# Tuning a minibinder against a DUF2513 protein

The target was a DUF2513 domain-containing protein from Bacillota, possibly just one domain of the full protein. Its binding site consisted mostly of strands and neighboring loops, with several aromatic side chains available for packing.

Target sequence: MKLNFDRVRFLLLDIEENIPLNHFKEFNSQESEDDVYTLKKLIEAGFINATVSNFMDGNTTIYVKELTYNGHEFLNNIRNPKAVEHTKNVLKEIGSASLQIMSQVASEFMMKQLGL

Starting binder, 67 residues: NILSEEELEIAIPTINIIQAIEKLGVSEEVKEKLSEIKKLIRKGELEEALREVKEVYPEVIEELLKQ

Folding the sequences together gives this model.
Amino acid sequence: MKLNFDRVRFLLLDIEENIPLNHFKEFNSQESEDDVYTLKKLIEAGFINATVSNFMDGNTTIYVKELTYNGHEFLNNIRNPKAVEHTKNVLKEIGSASLQIMSQVASEFMMKQLGL
Amino acid sequence: NILSEEELEIAIPTINIIQAIEKLGVSEEVKEKLSEIKKLIRKGELEEALREVKEVYPEVIEELLKQ
Repeated sequence: MKLNFDRVRFLLLDIEENIPLNHFKEFNSQESEDDVYTLKKLIEAGFINATVSNFMDGNTTIYVKELTYNGHEFLNNIRNPKAVEHTKNVLKEIGSASLQIMSQVASEFMMKQLGL
Repeated sequence: NILSEEELEIAIPTINIIQAIEKLGVSEEVKEKLSEIKKLIRKGELEEALREVKEVYPEVIEELLKQ
């Protein structure tokens, strides 16, 4: 399975906007394997706080709580439509779907836009 | 599918009991019961799921003791 930048950005926005403080949003692999995979990678990258439950039948349930500090910083760097366009073009050119590359490319673009 | 902290406090123990039962090496009949309980959790019927899993656990222990 591969990450999709638009799906990563959508899920981070959904978590920010739609999960109240001290609440959890349920995701499961029977509804979307791609979303569960994406969320697992976001957890591994330290961008979201969540609880993962793997069942022996192969199903996975994830309860997502919130964006982390680093998750907020990453999302802020990919809010700007120009940062999105630039990051997608770089990912396409190098053939990458890595969150680390997405984060680094978006961060460098935004620093340049801000004159930092 | 948004859960409060109180709802999660029901869901997590229920899931933990399911996972404990799965590790005991259960029959196909018990696996089917667990599958139905997992469906209750996905529907948000958390209190019912907890009640159902608490009924399954003694049945599994009795089966193991008769081996």

Nothing was measured in a lab: the structures and the effect of each mutation were all computed predictions.

The binder's N-terminal loop paired with the backbone of target Phe24 and Glu26. Its first helix ran across target Tyr63 toward Phe55 and Met56, and its second helix reached target Asp57 and Gln30. Every mutation below was in the binder, and each variant was built on and compared with the baseline, meaning the best design up to that point.

## The N-terminal loop and first helix

Ala11Gly removed a methyl group in the first helix that only grazed target Tyr63. The variant's predicted affinity came out about even with the baseline. Gly11 made no lasting target contact, and several contacts shifted elsewhere, so the methyl probably contributed little. The starting design stayed in place.

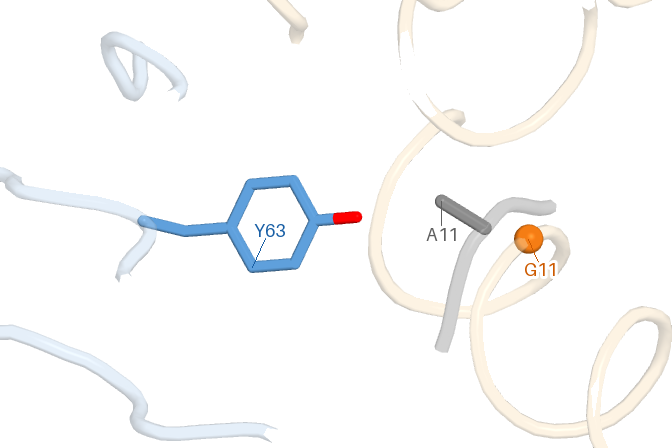
Ala11Gly beside target Tyr63, with the old side chain in gray, the new one in orange and target residues in blue. In every panel, a dashed line is a polar contact in that particular model; the description keeps to bonds found in a majority of the models.

Ile2Tyr changed a loop residue that rested against target His23 and Lys25. This variant underperformed the baseline in predicted binding and was dropped. It could not be placed reliably on the target, so I can only suggest that a long aromatic side chain fitted this spot less well than compact, branched isoleucine.

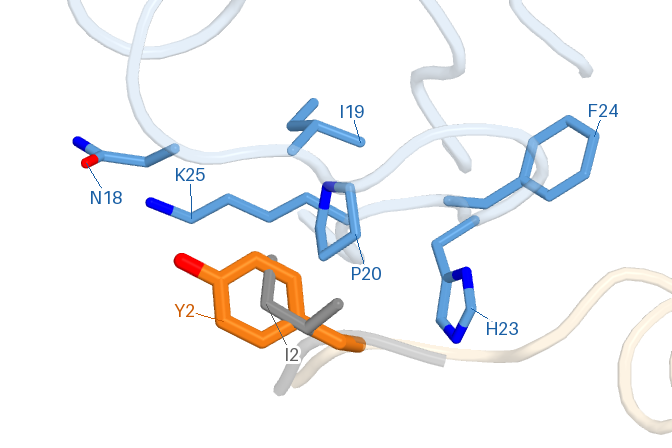
Ile2Tyr with nearby target residues, including His23, Phe24 and Lys25.

Glu5Asp shortened a side chain at the start of the first helix, where the binder's backbone hydrogen-bonded to that of target Asn22. Modeling suggested that the binder lost affinity, and Glu5 was kept. The bound arrangement was uncertain. A backbone bond does not directly require glutamate, so aspartate's lower helix propensity is one possible explanation.

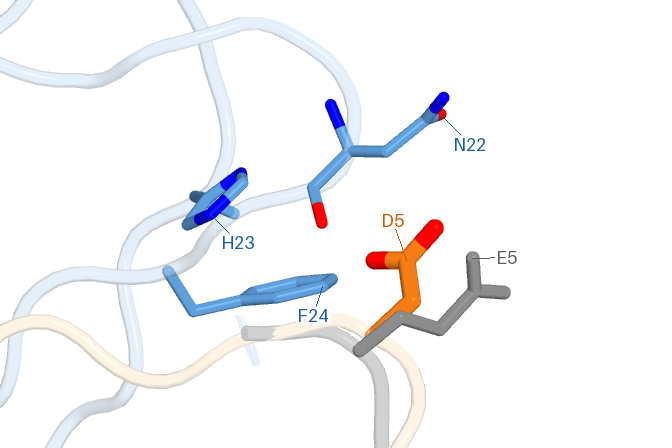
Glu5Asp near target Asn22, His23 and Phe24.

Ser4Asn altered the last loop residue before the helix, which lightly brushed target Asn22, His23 and Phe24. The predicted verdict for binding was a large improvement, and this variant became the baseline. Asn4 packed against target His23, probably because its longer amide side chain reached a ring that serine hardly could. Elsewhere, binder Glu5 lost its backbone bond to target Asn22, and binder Arg42 switched from hydrogen bonding to packing with target Gln30.

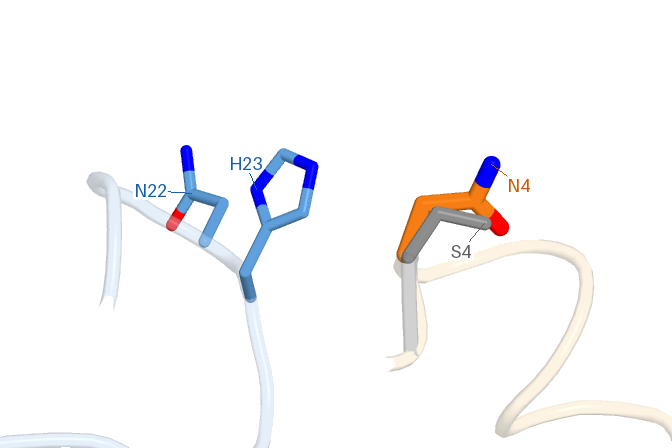
Ser4Asn next to target Asn22 and His23.

## The two ends of the interface

Glu22Phe put an aromatic ring late in the first helix. In the baseline, binder Glu22 lay against target Phe55 and Met56 and hydrogen-bonded to the latter's backbone. I'd call this one a heavy loser for predicted binding, and it was discarded. No dependable pose emerged. Phenylalanine might seem suited to such hydrophobic neighbors, but its side chain cannot make that hydrogen bond, and its bulk may have added to the cost.

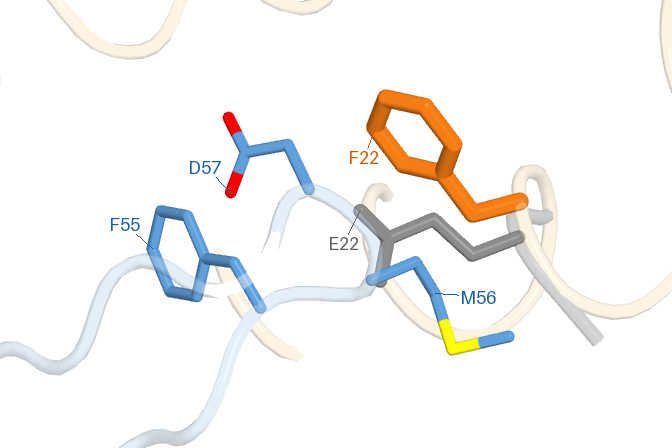
Glu22Phe alongside target Phe55, Met56 and Asp57.

Asn1His changed the binder's first residue, whose backbone bonded to that of target Glu26. The computed consequence was roughly preserved binding, and the baseline kept Asn1. His1 made the same bond, which suggested that the main chain did the work here.

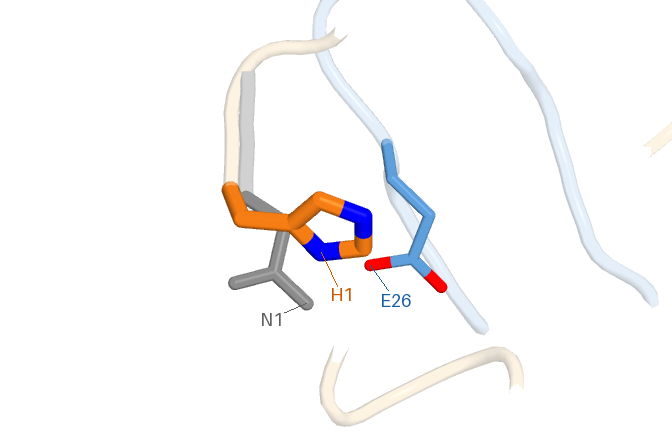
Asn1His beside target Glu26.

## The early turns of the first helix

Leu8Trp enlarged a side chain that sat against target Phe24 and Tyr63. Its predicted affinity came out far behind the baseline, so it was not kept. Trp8 still touched both rings, and binder Arg42 returned to hydrogen bonding with target Gln30. Those contacts did not explain so large a loss, though the fused indole rings may have been too big to sit comfortably.

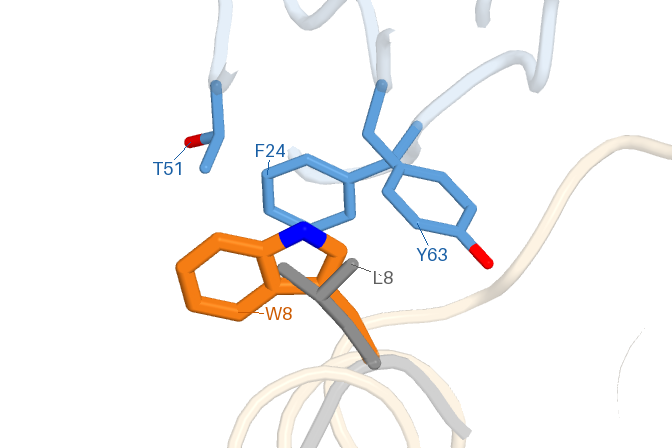
Leu8Trp among target Phe24, Thr51 and Tyr63.

Leu8Phe replaced the same leucine, against target Phe24 and Tyr63, with a single ring. It outperformed the baseline in predicted binding and was carried forward with Asn4. Phe8 kept both partners, while binder Arg42 lost a contact with target Asn28. Comparing all three side chains, I inferred that this aromatic patch rewarded a flat ring but had limited room for it.

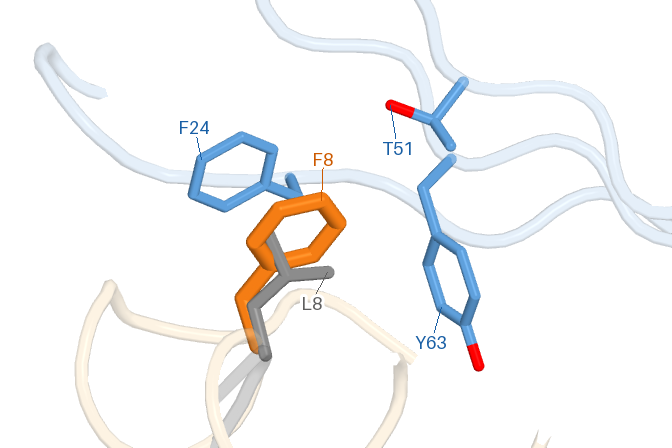
Leu8Phe among target Phe24, Thr51 and Tyr63.

Glu6Pro changed an early helix residue with no persistent target contact. Modeling suggested a large loss of affinity, and Glu6 stayed. The variant had no trustworthy bound pose. Proline restricts the backbone and lacks an amide hydrogen, so it may have disturbed the junction that positioned the binder's loop and helix together.

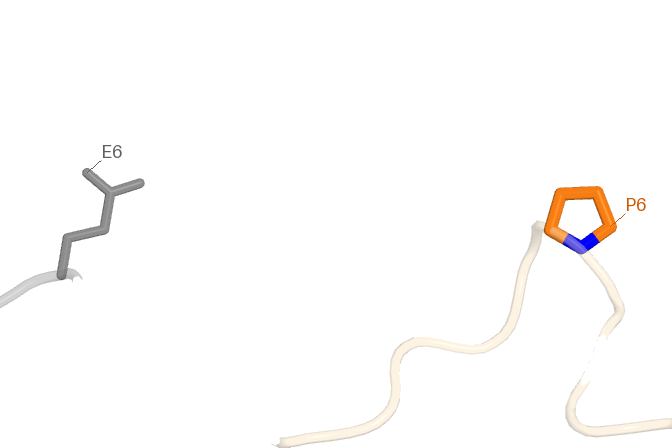
Glu6Pro overlaid on the earlier design's pose, with no target residue near enough to draw.

## Along the first helix and away from the site

Lys23Arg + Glu52Leu combined two regions of the binder: Lys23 in the first helix just skimmed target Met56, while Glu52 in the third helix had no stable target contact. The predicted verdict was essentially no change, and neither mutation was adopted. Arg23 remained marginal and Leu52 stayed off the interface, although binder Arg42 regained its contact with target Asn28. Both mutated positions were probably too peripheral to matter much, but they were not tested separately.

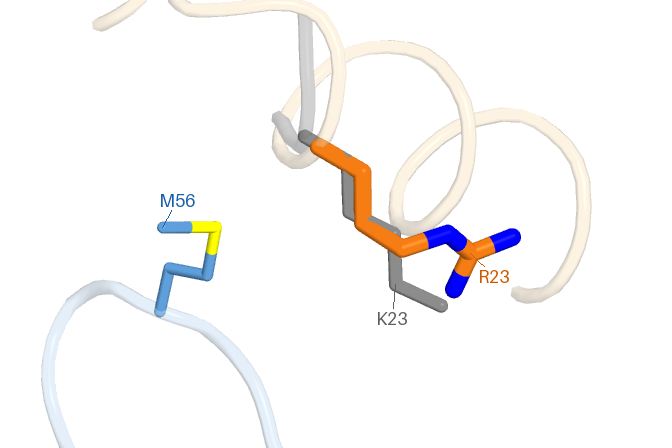
Lys23Arg near target Met56.

Ile12Met + Pro13Ala changed neighbors in the first helix. Binder Ile12 leaned on target Tyr63, whereas Pro13 had no regular partner on the target. I'd call the pair a winner for predicted binding, and both joined the baseline.

Met12 reached target Thr51 as well as Tyr63, while Ala13 stayed out of contact. Binder Ala11 settled against target Tyr63, binder Arg42 touched target Asn28, and binder Glu22 no longer sat close to the like charge of target Asp57. Methionine's flexible reach could have helped, as could removing a proline from mid-helix, but neither mutation could be credited alone.

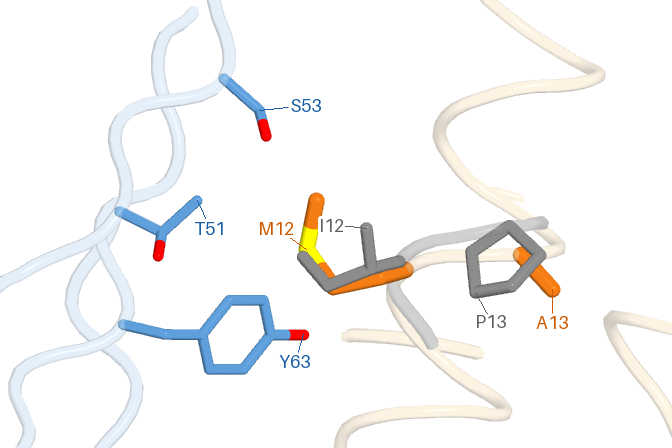
Ile12Met + Pro13Ala with target Thr51, Ser53 and Tyr63.

## The second and third helices

Lys38Glu reversed the charge of a second-helix residue that packed against target Phe55 and formed a salt bridge with target Asp57. The computed consequence was weakened binding, so Lys38 was retained. Glu38 touched target Phe55 and Met56 and bonded to the Met56 backbone, but it also placed a negative charge beside Asp57.

Other contacts rearranged: binder Arg42 took up a salt bridge with target Asp57, while binder Ala11, Met12 and Ile18 each lost a packing contact. Charge repulsion and poorer seating of the first helix likely outweighed the gains.

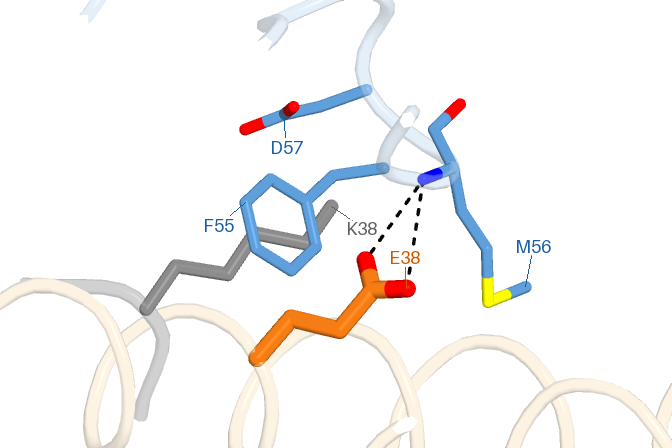
Lys38Glu facing target Phe55, Met56 and Asp57.

Glu22Met + Arg42Gln removed two charges. Binder Glu22 had packed against target Phe55 and Met56 and bonded to the Met56 backbone, while binder Arg42, in the second helix, lay against target Asn28 and Gln30. Predicted affinity came out behind the baseline, and the pair was dropped. Met22 kept only the packing with target Met56, and Gln42 hardly reached target Glu26, Asn28 and Gln30. Binder Ala11 also left target Tyr63. Either mutation, or both, could have caused the decline.

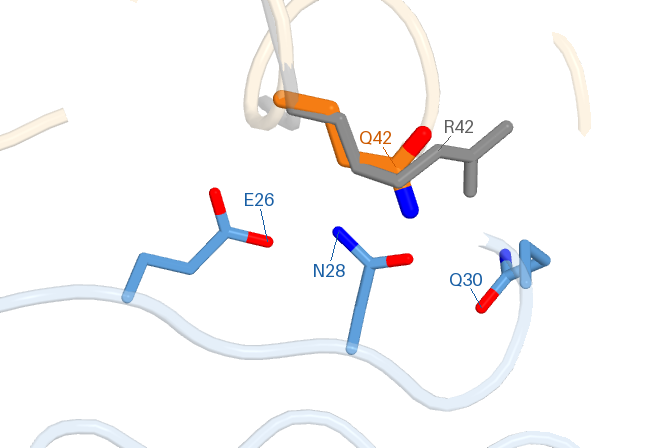
Arg42Gln near target Glu26, Asn28 and Gln30.

Val53Ala trimmed a third-helix residue that had no sustained contact with the target. It roughly matched the baseline in predicted binding and was not adopted. Ala53 also stayed off the interface, while binder Ile15 gained a contact with target Ser53. Binder Ala11 lost its contact with target Tyr63 here too, suggesting that this contact was dispensable.

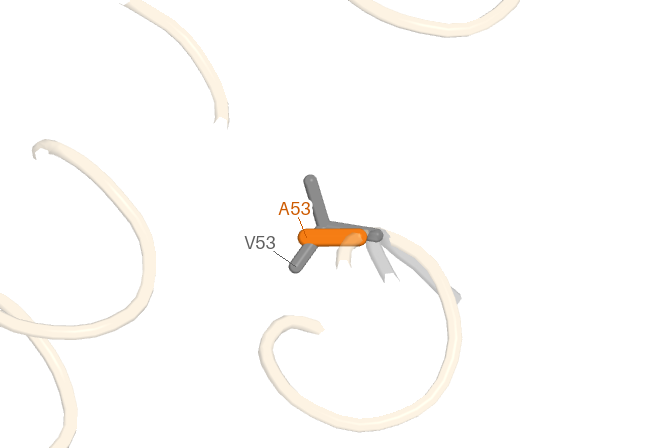
Val53Ala, with no target residue close enough to show.

## Around target Phe55 and Met56

Glu22Arg put a positive charge where glutamate had packed against target Phe55 and Met56 and accepted a backbone hydrogen bond. Modeling suggested that the binder lost affinity, and the baseline stood. Arg22 touched only target Met56, and binder Ala11 again lost its Tyr63 contact on the target. No salt bridge to nearby target Asp57 appeared. Arginine's side chain is a hydrogen-bond donor, so it probably could not fill glutamate's role.

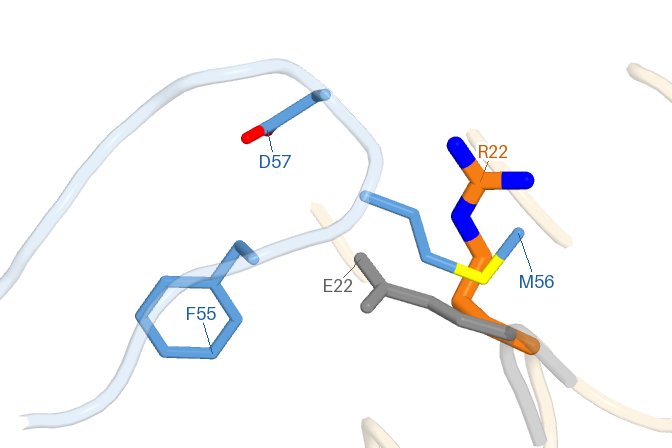
Glu22Arg alongside target Phe55, Met56 and Asp57.

Glu22Ala cut the same glutamate, with its packing and backbone bond, down to a methyl group. The predicted verdict was impaired binding, so Glu22 stayed. Ala22 retained only packing with target Met56, and binder Ala11 and Arg42 lost their packing contacts. Every replacement tried here lacked the carboxylate, which pointed to its hydrogen bond, perhaps together with packing on target Phe55, as the feature that mattered.

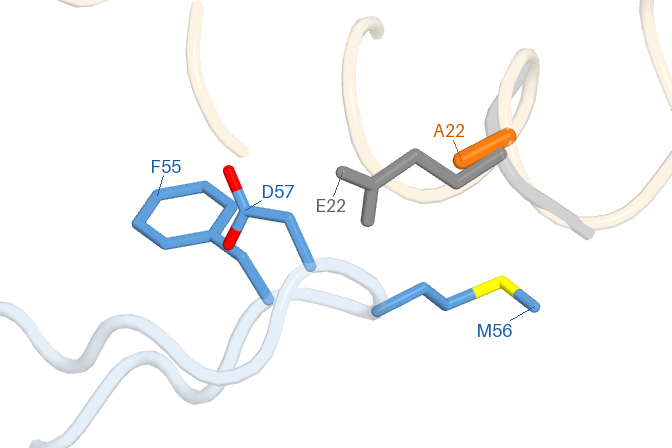
Glu22Ala alongside target Phe55, Met56 and Asp57.

Gln19Leu replaced a first-helix residue that hydrogen-bonded to the backbone of target Asn54 and rested on target Phe55. I'd call it about neutral for predicted binding, and Gln19 was kept. Leu19 lost the bond but maintained the packing. Either that bond was worth little, or a more hydrophobic contact made up for it.

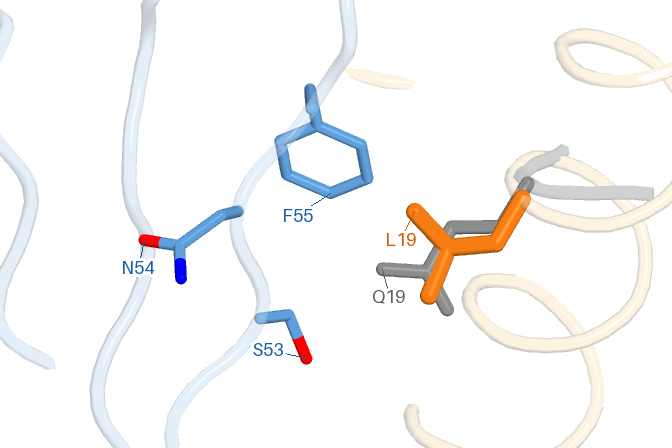
Gln19Leu next to target Ser53, Asn54 and Phe55.

## The whole interface

The best design carried Ser4Asn + Leu8Phe + Ile12Met + Pro13Ala. Its predicted binding was far better than the starting design's, and its interface was modeled with confidence.

Final binder: NILNEEEFEIAMATINIIQAIEKLGVSEEVKEKLSEIKKLIRKGELEEALREVKEVYPEVIEELLKQ

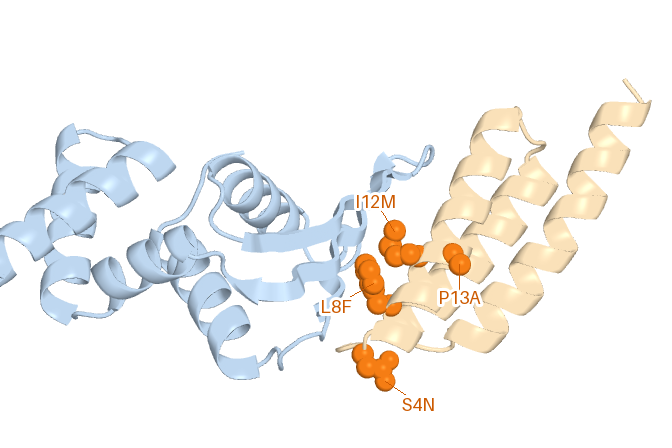
The final complex, with the target in pale blue, the binder in pale orange and the side chains changed from the start as orange spheres.

The predictions favored a binder whose N-terminal loop paired with the backbone of target Phe24 and Glu26, with branched Ile2 and the amide of Asn4 against target His23. Along the first helix, they favored a single aromatic ring at position 8 against target Phe24 and Tyr63, and flexible, hydrophobic Met12, tested together with Ala13, against target Thr51 and Tyr63.

At the other end, binder Ile15, Ile18 and Gln19 covered target Phe55, with leucine also tolerated at position 19. The preferred polar groups were glutamate at 22, bonding to the backbone of target Met56, and positively charged lysine at 38, opposite target Asp57. Binder Arg42 lay against target Asn28 and Gln30, although its own contribution was never isolated.

The predictions argued against tyrosine at binder position 2, aspartate at 5, proline at 6, tryptophan at 8, a negative charge at 38, and giving up Glu22, even for a hydrophobic residue that seemed to suit its neighbors.